# Side-chain changes in a minibinder for the Cas9 HNH domain

The starting design was a 92-residue minibinder that laid its first two helices against a largely helical face of the HNH domain of *Streptococcus thermophilus* Cas9. All structures and binding effects described here were computed, not measured.

Target sequence: TNQGKSNSQQRLKRLEKSLKELGSKILKENIPAKLSKIDNNALQNDRLYLYYLQNGKDMYTGDDLDIDRLSNYDIDHIIPQAFLKDNSIDNKVLVSSASNRGKSDDFPSLEVVKKRKTFWYQLLKSKLISQRKFDNLTKAERGGLLPEDKAGFIQRQL

Starting binder sequence: GEEEAREKRRQRLEDMVKFFKEEKEEILAHYAKTGDAKEAFEDLAQLYKDTSNLEASFKQMLAEFGEPETKEYIKQLQDLKAELKKLMKALQ

In silico complex, binder last:
Amino acid sequence: TNQGKSNSQQRLKRLEKSLKELGSKILKENIPAKLSKIDNNALQNDRLYLYYLQNGKDMYTGDDLDIDRLSNYDIDHIIPQAFLKDNSIDNKVLVSSASNRGKSDDFPSLEVVKKRKTFWYQLLKSKLISQRKFDNLTKAERGGLLPEDKAGFIQRQL
Amino acid sequence: GEEEAREKRRQRLEDMVKFFKEEKEEILAHYAKTGDAKEAFEDLAQLYKDTSNLEASFKQMLAEFGEPETKEYIKQLQDLKAELKKLMKALQ
Repeated sequence: TNQGKSNSQQRLKRLEKSLKELGSKILKENIPAKLSKIDNNALQNDRLYLYYLQNGKDMYTGDDLDIDRLSNYDIDHIIPQAFLKDNSIDNKVLVSSASNRGKSDDFPSLEVVKKRKTFWYQLLKSKLISQRKFDNLTKAERGGLLPEDKAGFIQRQL
Repeated sequence: GEEEAREKRRQRLEDMVKFFKEEKEEILAHYAKTGDAKEAFEDLAQLYKDTSNLEASFKQMLAEFGEPETKEYIKQLQDLKAELKKLMKALQ
């Protein structure tokens, strides 16, 4: 609990700094003020952490997510677990439905990328997502899942 | 310090404007290959919407930090929006 409490506090500090740099579109709900009232352990919950990392938006559709209904949403893996078991935040998105990605056995579809790439870039520049996460999210622009990607995933699991 | 933070904010504005301008060029390059005017129009319309949201965010940053260099980047976004509107009209 003390280790999880410290992790949650580190997540909180990161969020407060990064969301401030993201700008005015998050101000509908005043997310920094909501974070100031949060329990010390709350951000150990990946679902809640992803909610804030994504500025409360569905990562695939851009629709507002309801913080009081987080249990109704999907945590989707950017690299499908069939190809790589990566359960890190870098491989997870919070979305109303995982089916909005397109095919379940590939990276998010080109149509999703075209719609969301500019928003994802804003998250990247605010350090709310890593370069690796951004690259995986936009992979469809570079052919999606390729044979060399599968070979690389097998190598990393060995 | 504060001077370093100000320069980092400026660089972030510059990077985002550049990225949005590059998205326009990518849409046009794709259109040149496909000839699909409906797809290009829809892609440009999405970028216009995103650019409008970014402009609003930059205006709020200007109000919050009072840094006059932000005005230049707001102007560049306004110019991009005008160009996108012209392109969309041409594709109708």

On binder helix 1, Met16, Phe19 and Phe20 covered a patch around target Thr118 and Tyr121. Flanking them, Asp15 formed a salt bridge with target Lys125, and Glu23 and Glu26 paired with target Lys117. On helix 2, Glu39 and Asp43 paired with target Lys114, while Ser57 and Gln60 reached target Leu22 and Ser24, respectively.

Each candidate was made from the best design so far, called the reference. Residues belong to the binder unless identified as the target's.

## Candidate 1

Arg12→Met and Phe20→Asn changed helix 1 residues that lay against target Lys125 and Thr118, respectively. On this prediction, the pair would make binding about the same, so the reference stayed. Met12 touched target Leu22, Asn20 only grazed target Thr118, and Lys8 paired with target Glu21. Gains and losses may have cancelled.

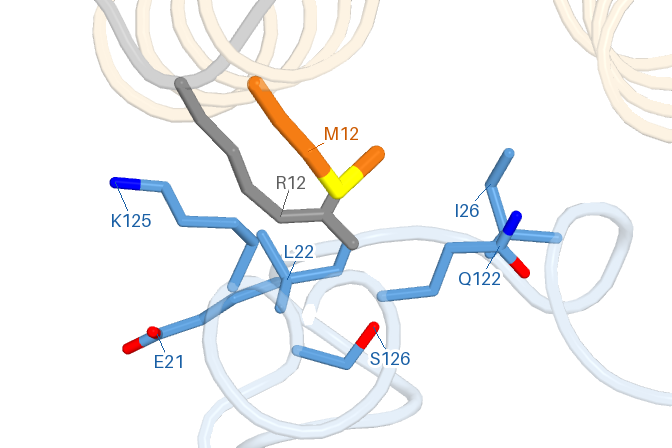
Arg12→Met near target Leu22 and Lys125, with the old side chain gray, the new one orange and target residues blue. Throughout, dashed lines are the polar contacts of just the one model drawn; only those that persist from model to model count as bonds in the text.

## Candidate 2

Phe20→Asn, at the contact with target Thr118, was combined with Gln46→Asn on helix 2, where glutamine brushed target Lys115. The predicted outcome was a greatly destabilized complex. No reliable placement emerged, so contacts could not show which change was responsible.

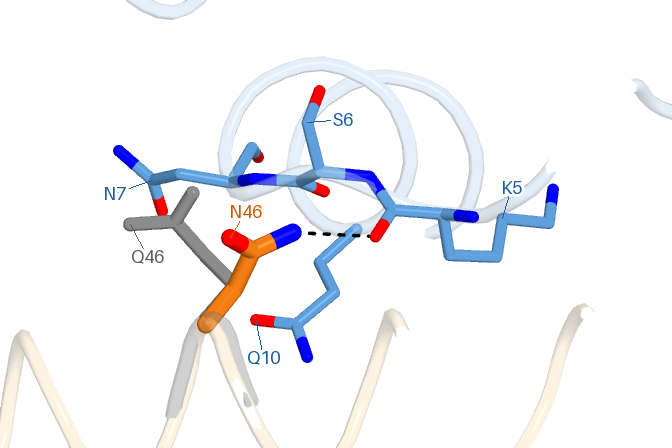
Gln46→Asn in superposed binders, with target Lys5, Ser6, Asn7 and Gln10.

## Candidate 3

Arg12→Tyr replaced the arginine beside target Lys125, and Ser57→Lys replaced a serine hydrogen-bonded to the backbone of target Leu22. Of the two designs, the better predicted binder was by far the candidate, which became the reference.

Tyr12 touched both target Leu22 and Lys125, while Lys57 hydrogen-bonded to the backbone of target Ile26. Lys8 also gained a salt bridge with target Glu21. An aromatic ring plausibly suited a site between leucine and lysine better than a positive charge did, although neither change was tested alone.

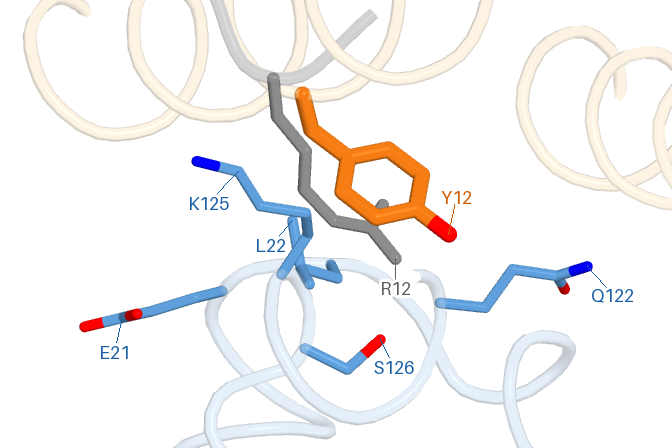
Arg12→Tyr with target Leu22, Gln122 and Lys125.

## Candidate 4

Glu64→Leu changed a helix 2 residue that rested on target Gly23 and hydrogen-bonded to the backbone and side chain of target Ser24. Relative to the reference, it weakened the modelled association. Leucine kept the glycine contact, but its hydrocarbon side chain could not accept hydrogen bonds, which probably explained the loss.

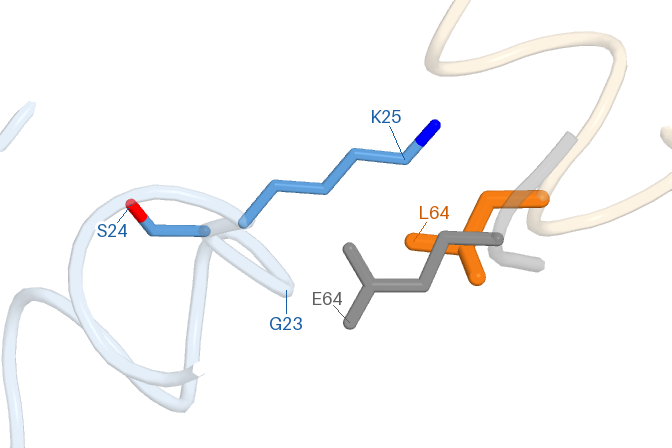
Glu64→Leu with target Gly23, Ser24 and Lys25.

## Candidate 5

Tyr12→Phe removed the hydroxyl from the ring touching target Leu22 and Lys125, and Lys57→Leu replaced the lysine bonded to the backbone of target Ile26. In summary, the prediction was a large setback. The binder's position was too uncertain to supply a structural explanation.

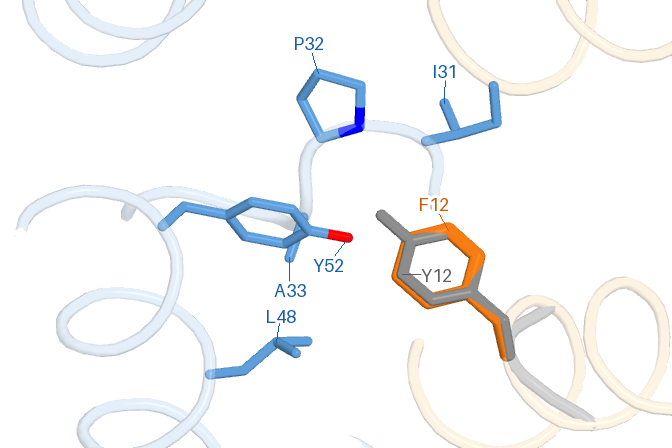
Tyr12→Phe in superposed binders, with target Ile31, Leu48 and Tyr52.

## Candidate 6

Asp50→Gln, Lys57→Tyr and Glu64→Ser altered helix 2 residues that hydrogen-bonded to target Thr118, Ile26 and Ser24, respectively. As computed, these changes would make binding much weaker. No dependable arrangement was found. Disrupted polar contacts along the helix were a possible cause, but the individual effects could not be separated.

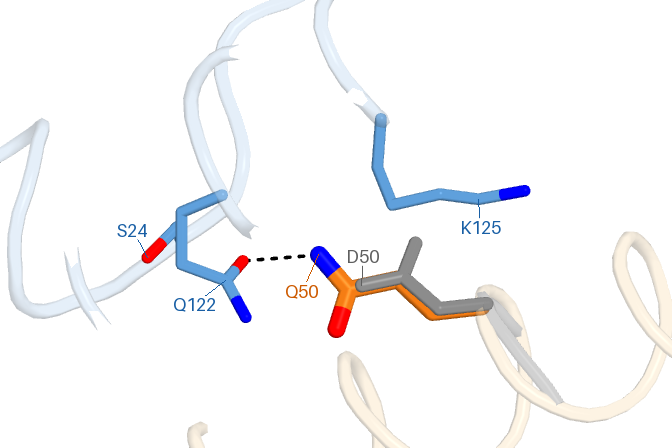
Asp50→Gln in superposed binders, with target Ser24, Gln122 and Lys125.

## Candidate 7

Arg9→Asn, Tyr12→His and Asp15→Val came together on helix 1. Arg9 had skimmed target Glu21 and Leu22, Tyr12 had touched target Leu22 and Lys125, and Asp15 had paired with that same lysine. The computed outcome was a far less stable complex. With no trustworthy geometry, this candidate alone could not single out a cause.

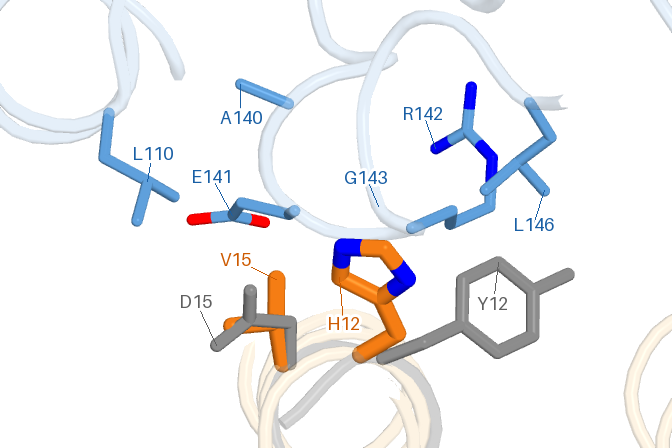
Tyr12→His and Asp15→Val in superposed binders, with target Leu110, Glu141 and Arg142.

## Candidate 8

Asp15→Val was then made alone, replacing the acidic partner of target Lys125. Of the two designs, the reference was predicted to be much the better binder. The candidate had no well-defined placement, plausibly because valine could not form the salt bridge. This change could have been enough to account for candidate 7.

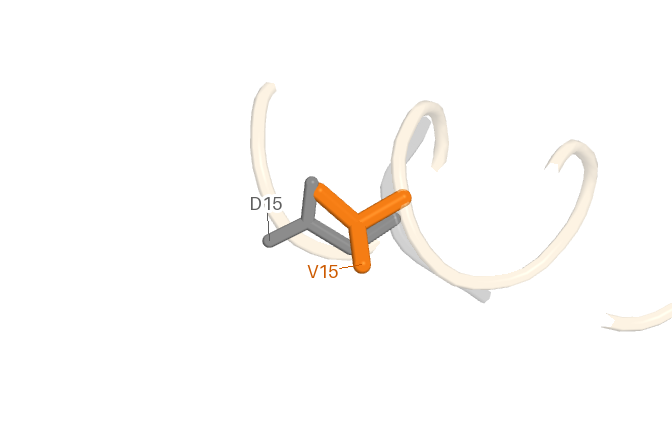
Asp15→Val in superposed binders.

## Candidate 9

Arg9→Leu changed the helix 1 residue in light contact with target Glu21 and Leu22. Relative to the reference, it greatly weakened the predicted association. Leu9 made no lasting contact and the binder shifted, separating Lys8 from target Glu21 and Tyr12 from target Leu22. New helix 2 contacts apparently did not compensate. Arginine may have helped position helix 1.

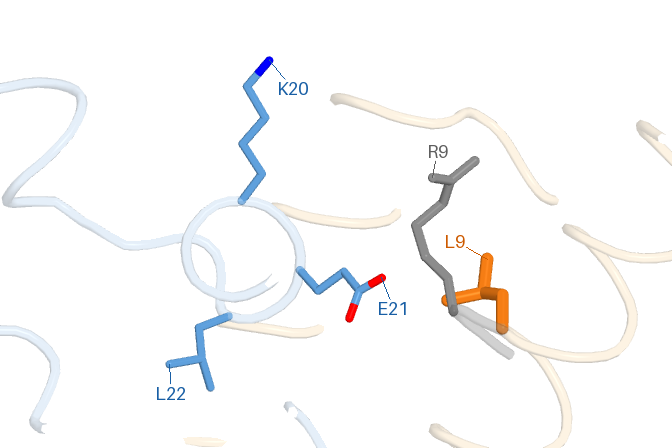
Arg9→Leu with target Lys20, Glu21 and Leu22.

## Candidate 10

Tyr12→Phe and Lys57→Leu were combined with Leu54→Val on helix 2. Tyr12 had touched target Leu22 and Lys125, Lys57 had bonded to target Ile26, and Leu54 had just reached target Gln122. Overall, the prediction was an improvement, and this candidate became the reference.

Phe12 nestled among target Leu22, Ile26, Gln122 and Lys125, and Leu57 lay against target Ile26. Val54 only grazed target Thr118 and Gln122, yet it was the sole difference from candidate 5 and was therefore decisive in this combination. Its contacts did not explain why, though a smaller side chain may have let the other nonpolar groups settle.

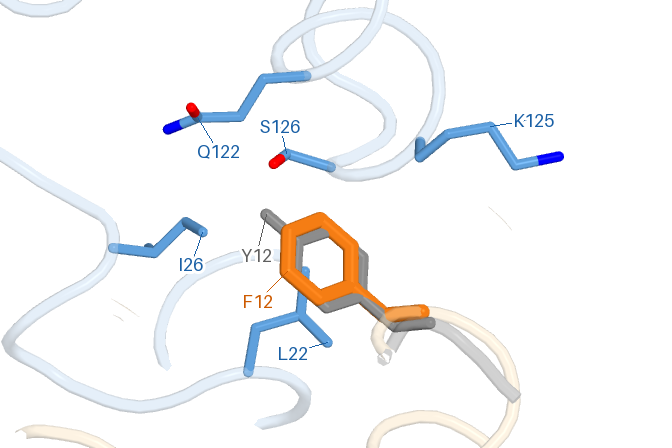
Tyr12→Phe with target Leu22, Ile26, Gln122 and Lys125.

## Candidate 11

Asp15→Tyr put an aromatic ring in place of the carboxylate paired with target Lys125. On this prediction, it would make binding far weaker. The binder could not be placed reliably. Valine and tyrosine differ greatly in shape, so their shared lack of negative charge was the likely cause.

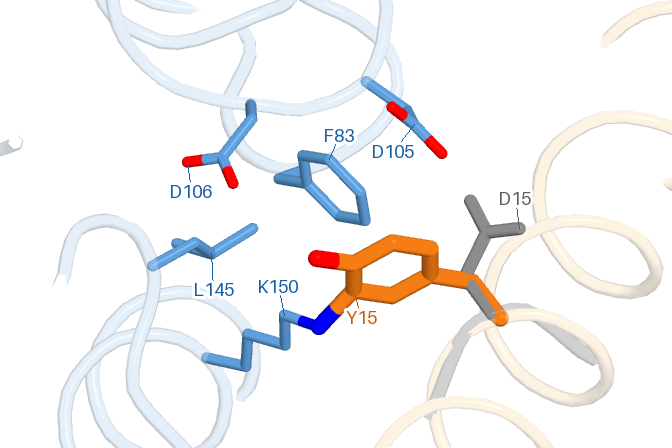
Asp15→Tyr in superposed binders, with target Phe83, Asp105 and Leu145.

## Candidate 12

Phe65→Ser replaced a helix 2 ring that covered target Leu22 and Gly23. The modelled outcome was a destabilized complex. Ser65 found no steady partner, and Lys8 and Arg9 lost interactions with target Glu21. The ring probably buried nonpolar surface and steadied this end of the interface.

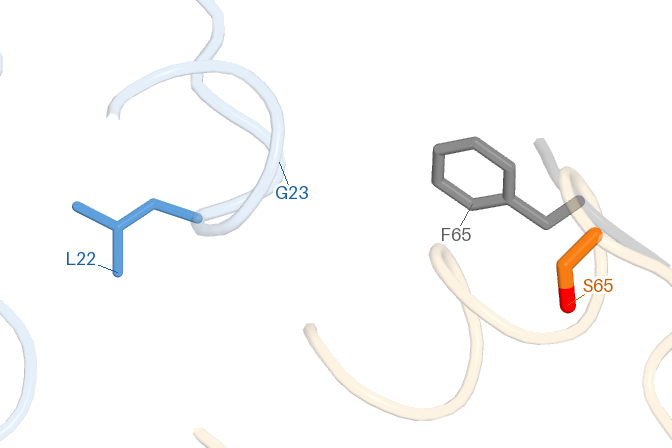
Phe65→Ser with target Leu22 and Gly23.

## Candidate 13

Phe20→Leu changed the helix 1 ring resting on target Thr118. Of the two designs, the better predicted binder was the candidate, which was carried forward as the reference. Leu20 scarcely reached that threonine, but Glu26 regained a salt bridge with target Lys117, lost in candidate 10. Leu57 also met target Gln122, and Glu64 settled against target Ser24. A smaller residue that remained nonpolar may have let both helices sit better.

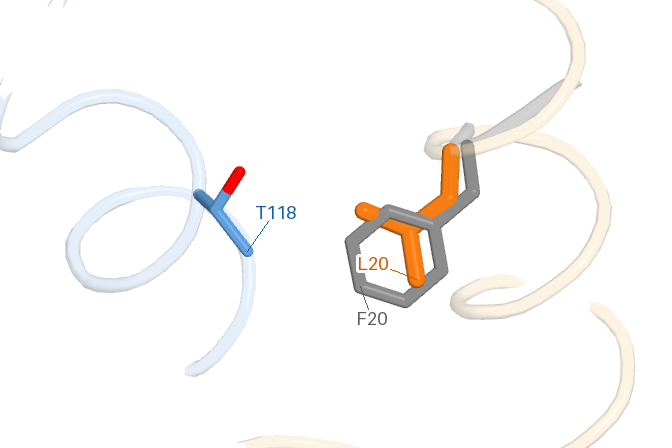
Phe20→Leu with target Thr118.

## Candidate 14

Met16→Asn, Phe19→Tyr and Met61→Leu spanned both helices. Met16 had touched target Tyr121 and Gln122, Phe19 had covered target Lys117, Thr118 and Tyr121, and Met61 had brushed target Leu22. Relative to the reference, the changes greatly weakened the computed association.

Tyr19 added hydrogen bonding to target Thr118 and Leu61 met target Lys25 and Ile26, but Asn16 kept only faint contact. Lost methionine packing or the cost of burying a hydroxyl may have outweighed the additions, although no change was isolated.

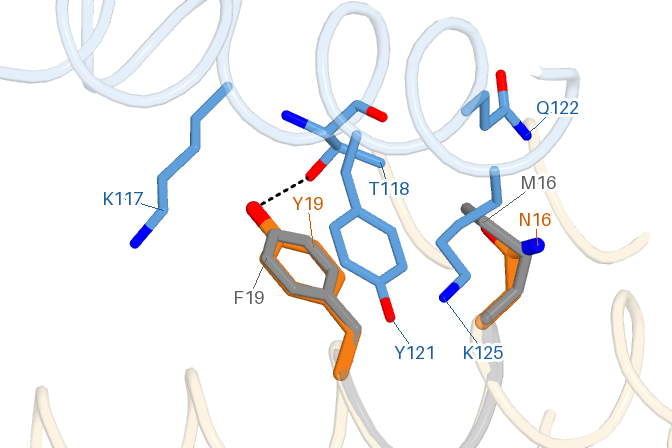
Phe19→Tyr and Met16→Asn with target Lys117, Thr118, Tyr121 and Gln122.

## Candidate 15

Leu57→Thr shortened the helix 2 side chain lying against target Ile26 and Gln122. In sum, the change was predicted to be roughly neutral, and the reference was kept. Thr57 still touched target Ile26, which Met61 now reached too, perhaps making up for the smaller side chain.

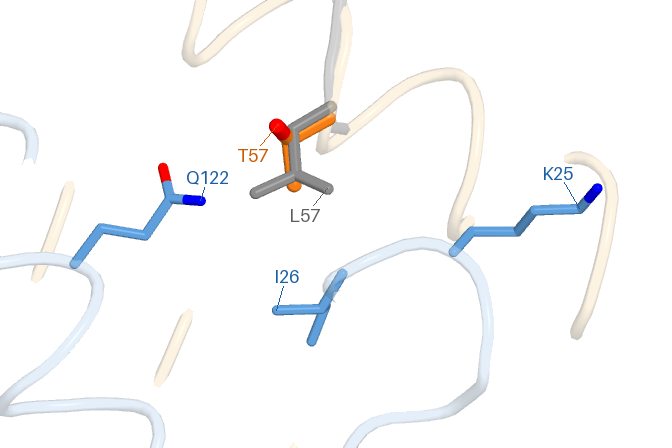
Leu57→Thr with target Lys25, Ile26 and Gln122.

## Candidate 16

Phe19→Val replaced the helix 1 ring set against target Lys117, Thr118 and Tyr121. As modelled, it would make binding much weaker. No reliable geometry emerged, but valine was probably too short to span this patch.

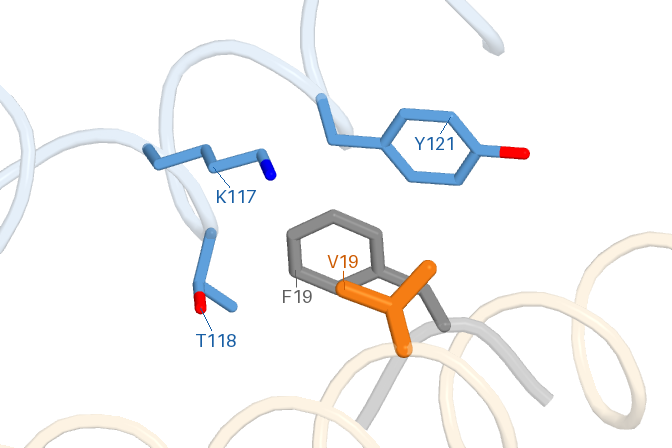
Phe19→Val with target Lys117, Thr118 and Tyr121.

## Candidate 17

Glu23→Asp shortened a helix 1 residue that lay along target Lys117 and formed a salt bridge with it, close to the like charge of target Glu141. The predicted outcome was a severely destabilized complex, with the binder's position uncertain. Because the charge was preserved, the likely causes were aspartate's shorter reach or its lower tendency to form helices.

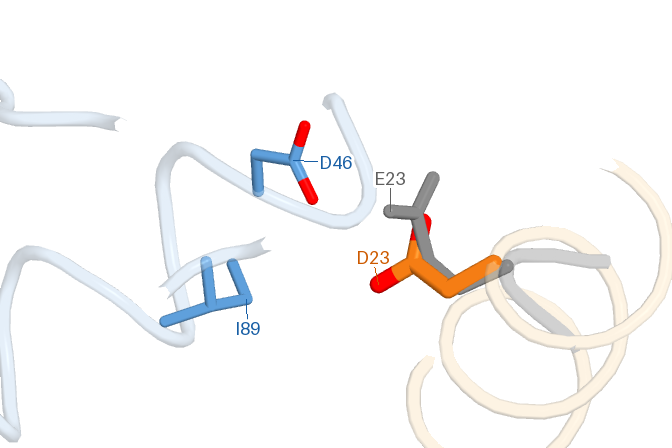
Glu23→Asp in superposed binders, with target Asp46 and Ile89.

## The resulting design and the target's preferences

Candidate 13 was the best overall, with far better predicted binding than the start. It carried Arg12→Phe, Phe20→Leu, Leu54→Val and Ser57→Leu.

Final binder sequence: GEEEAREKRRQFLEDMVKFLKEEKEEILAHYAKTGDAKEAFEDLAQLYKDTSNVEALFKQMLAEFGEPETKEYIKQLQDLKAELKKLMKALQ

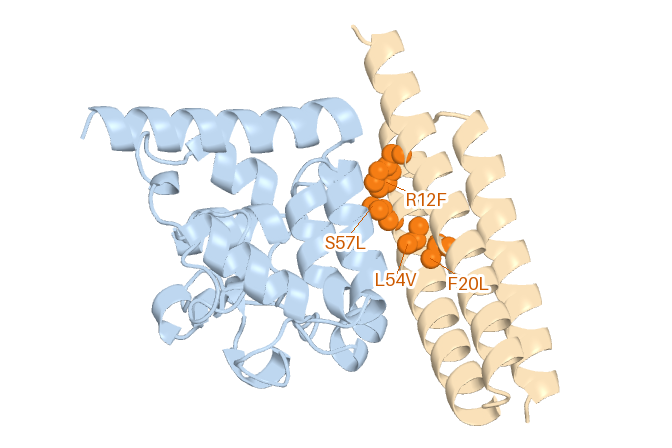
The whole final complex, with the target pale blue, the binder pale orange and side chains that differ from the start as orange spheres.

The predictions favored substantial nonpolar side chains over two target patches: Phe19 and Met16 around target Tyr121, and Phe12 and Phe65 around target Leu22. At the lightly contacting positions 20 and 54, they favored smaller nonpolar residues, leucine and valine respectively. Position 57, beside target Ile26, accepted leucine or threonine about equally.

Around this core, they favored polar residues of suitable charge and reach: Asp15 for target Lys125, Glu23 for target Lys117, Glu64 for target Ser24, and Arg9 for the backbone of target Glu21. Glu39 and Asp43 still paired with target Lys114, and Asp50 with target Thr118, though their separate contributions were untested.

The predictions argued against removing the charge at position 15, shortening the acid at 23, putting leucine at 9 or 64, or exchanging the rings at 19 and 65 for small residues. They also favored judging changes in combination, since the pairing of Phe12 and Leu57 fared well only when Val54 accompanied it.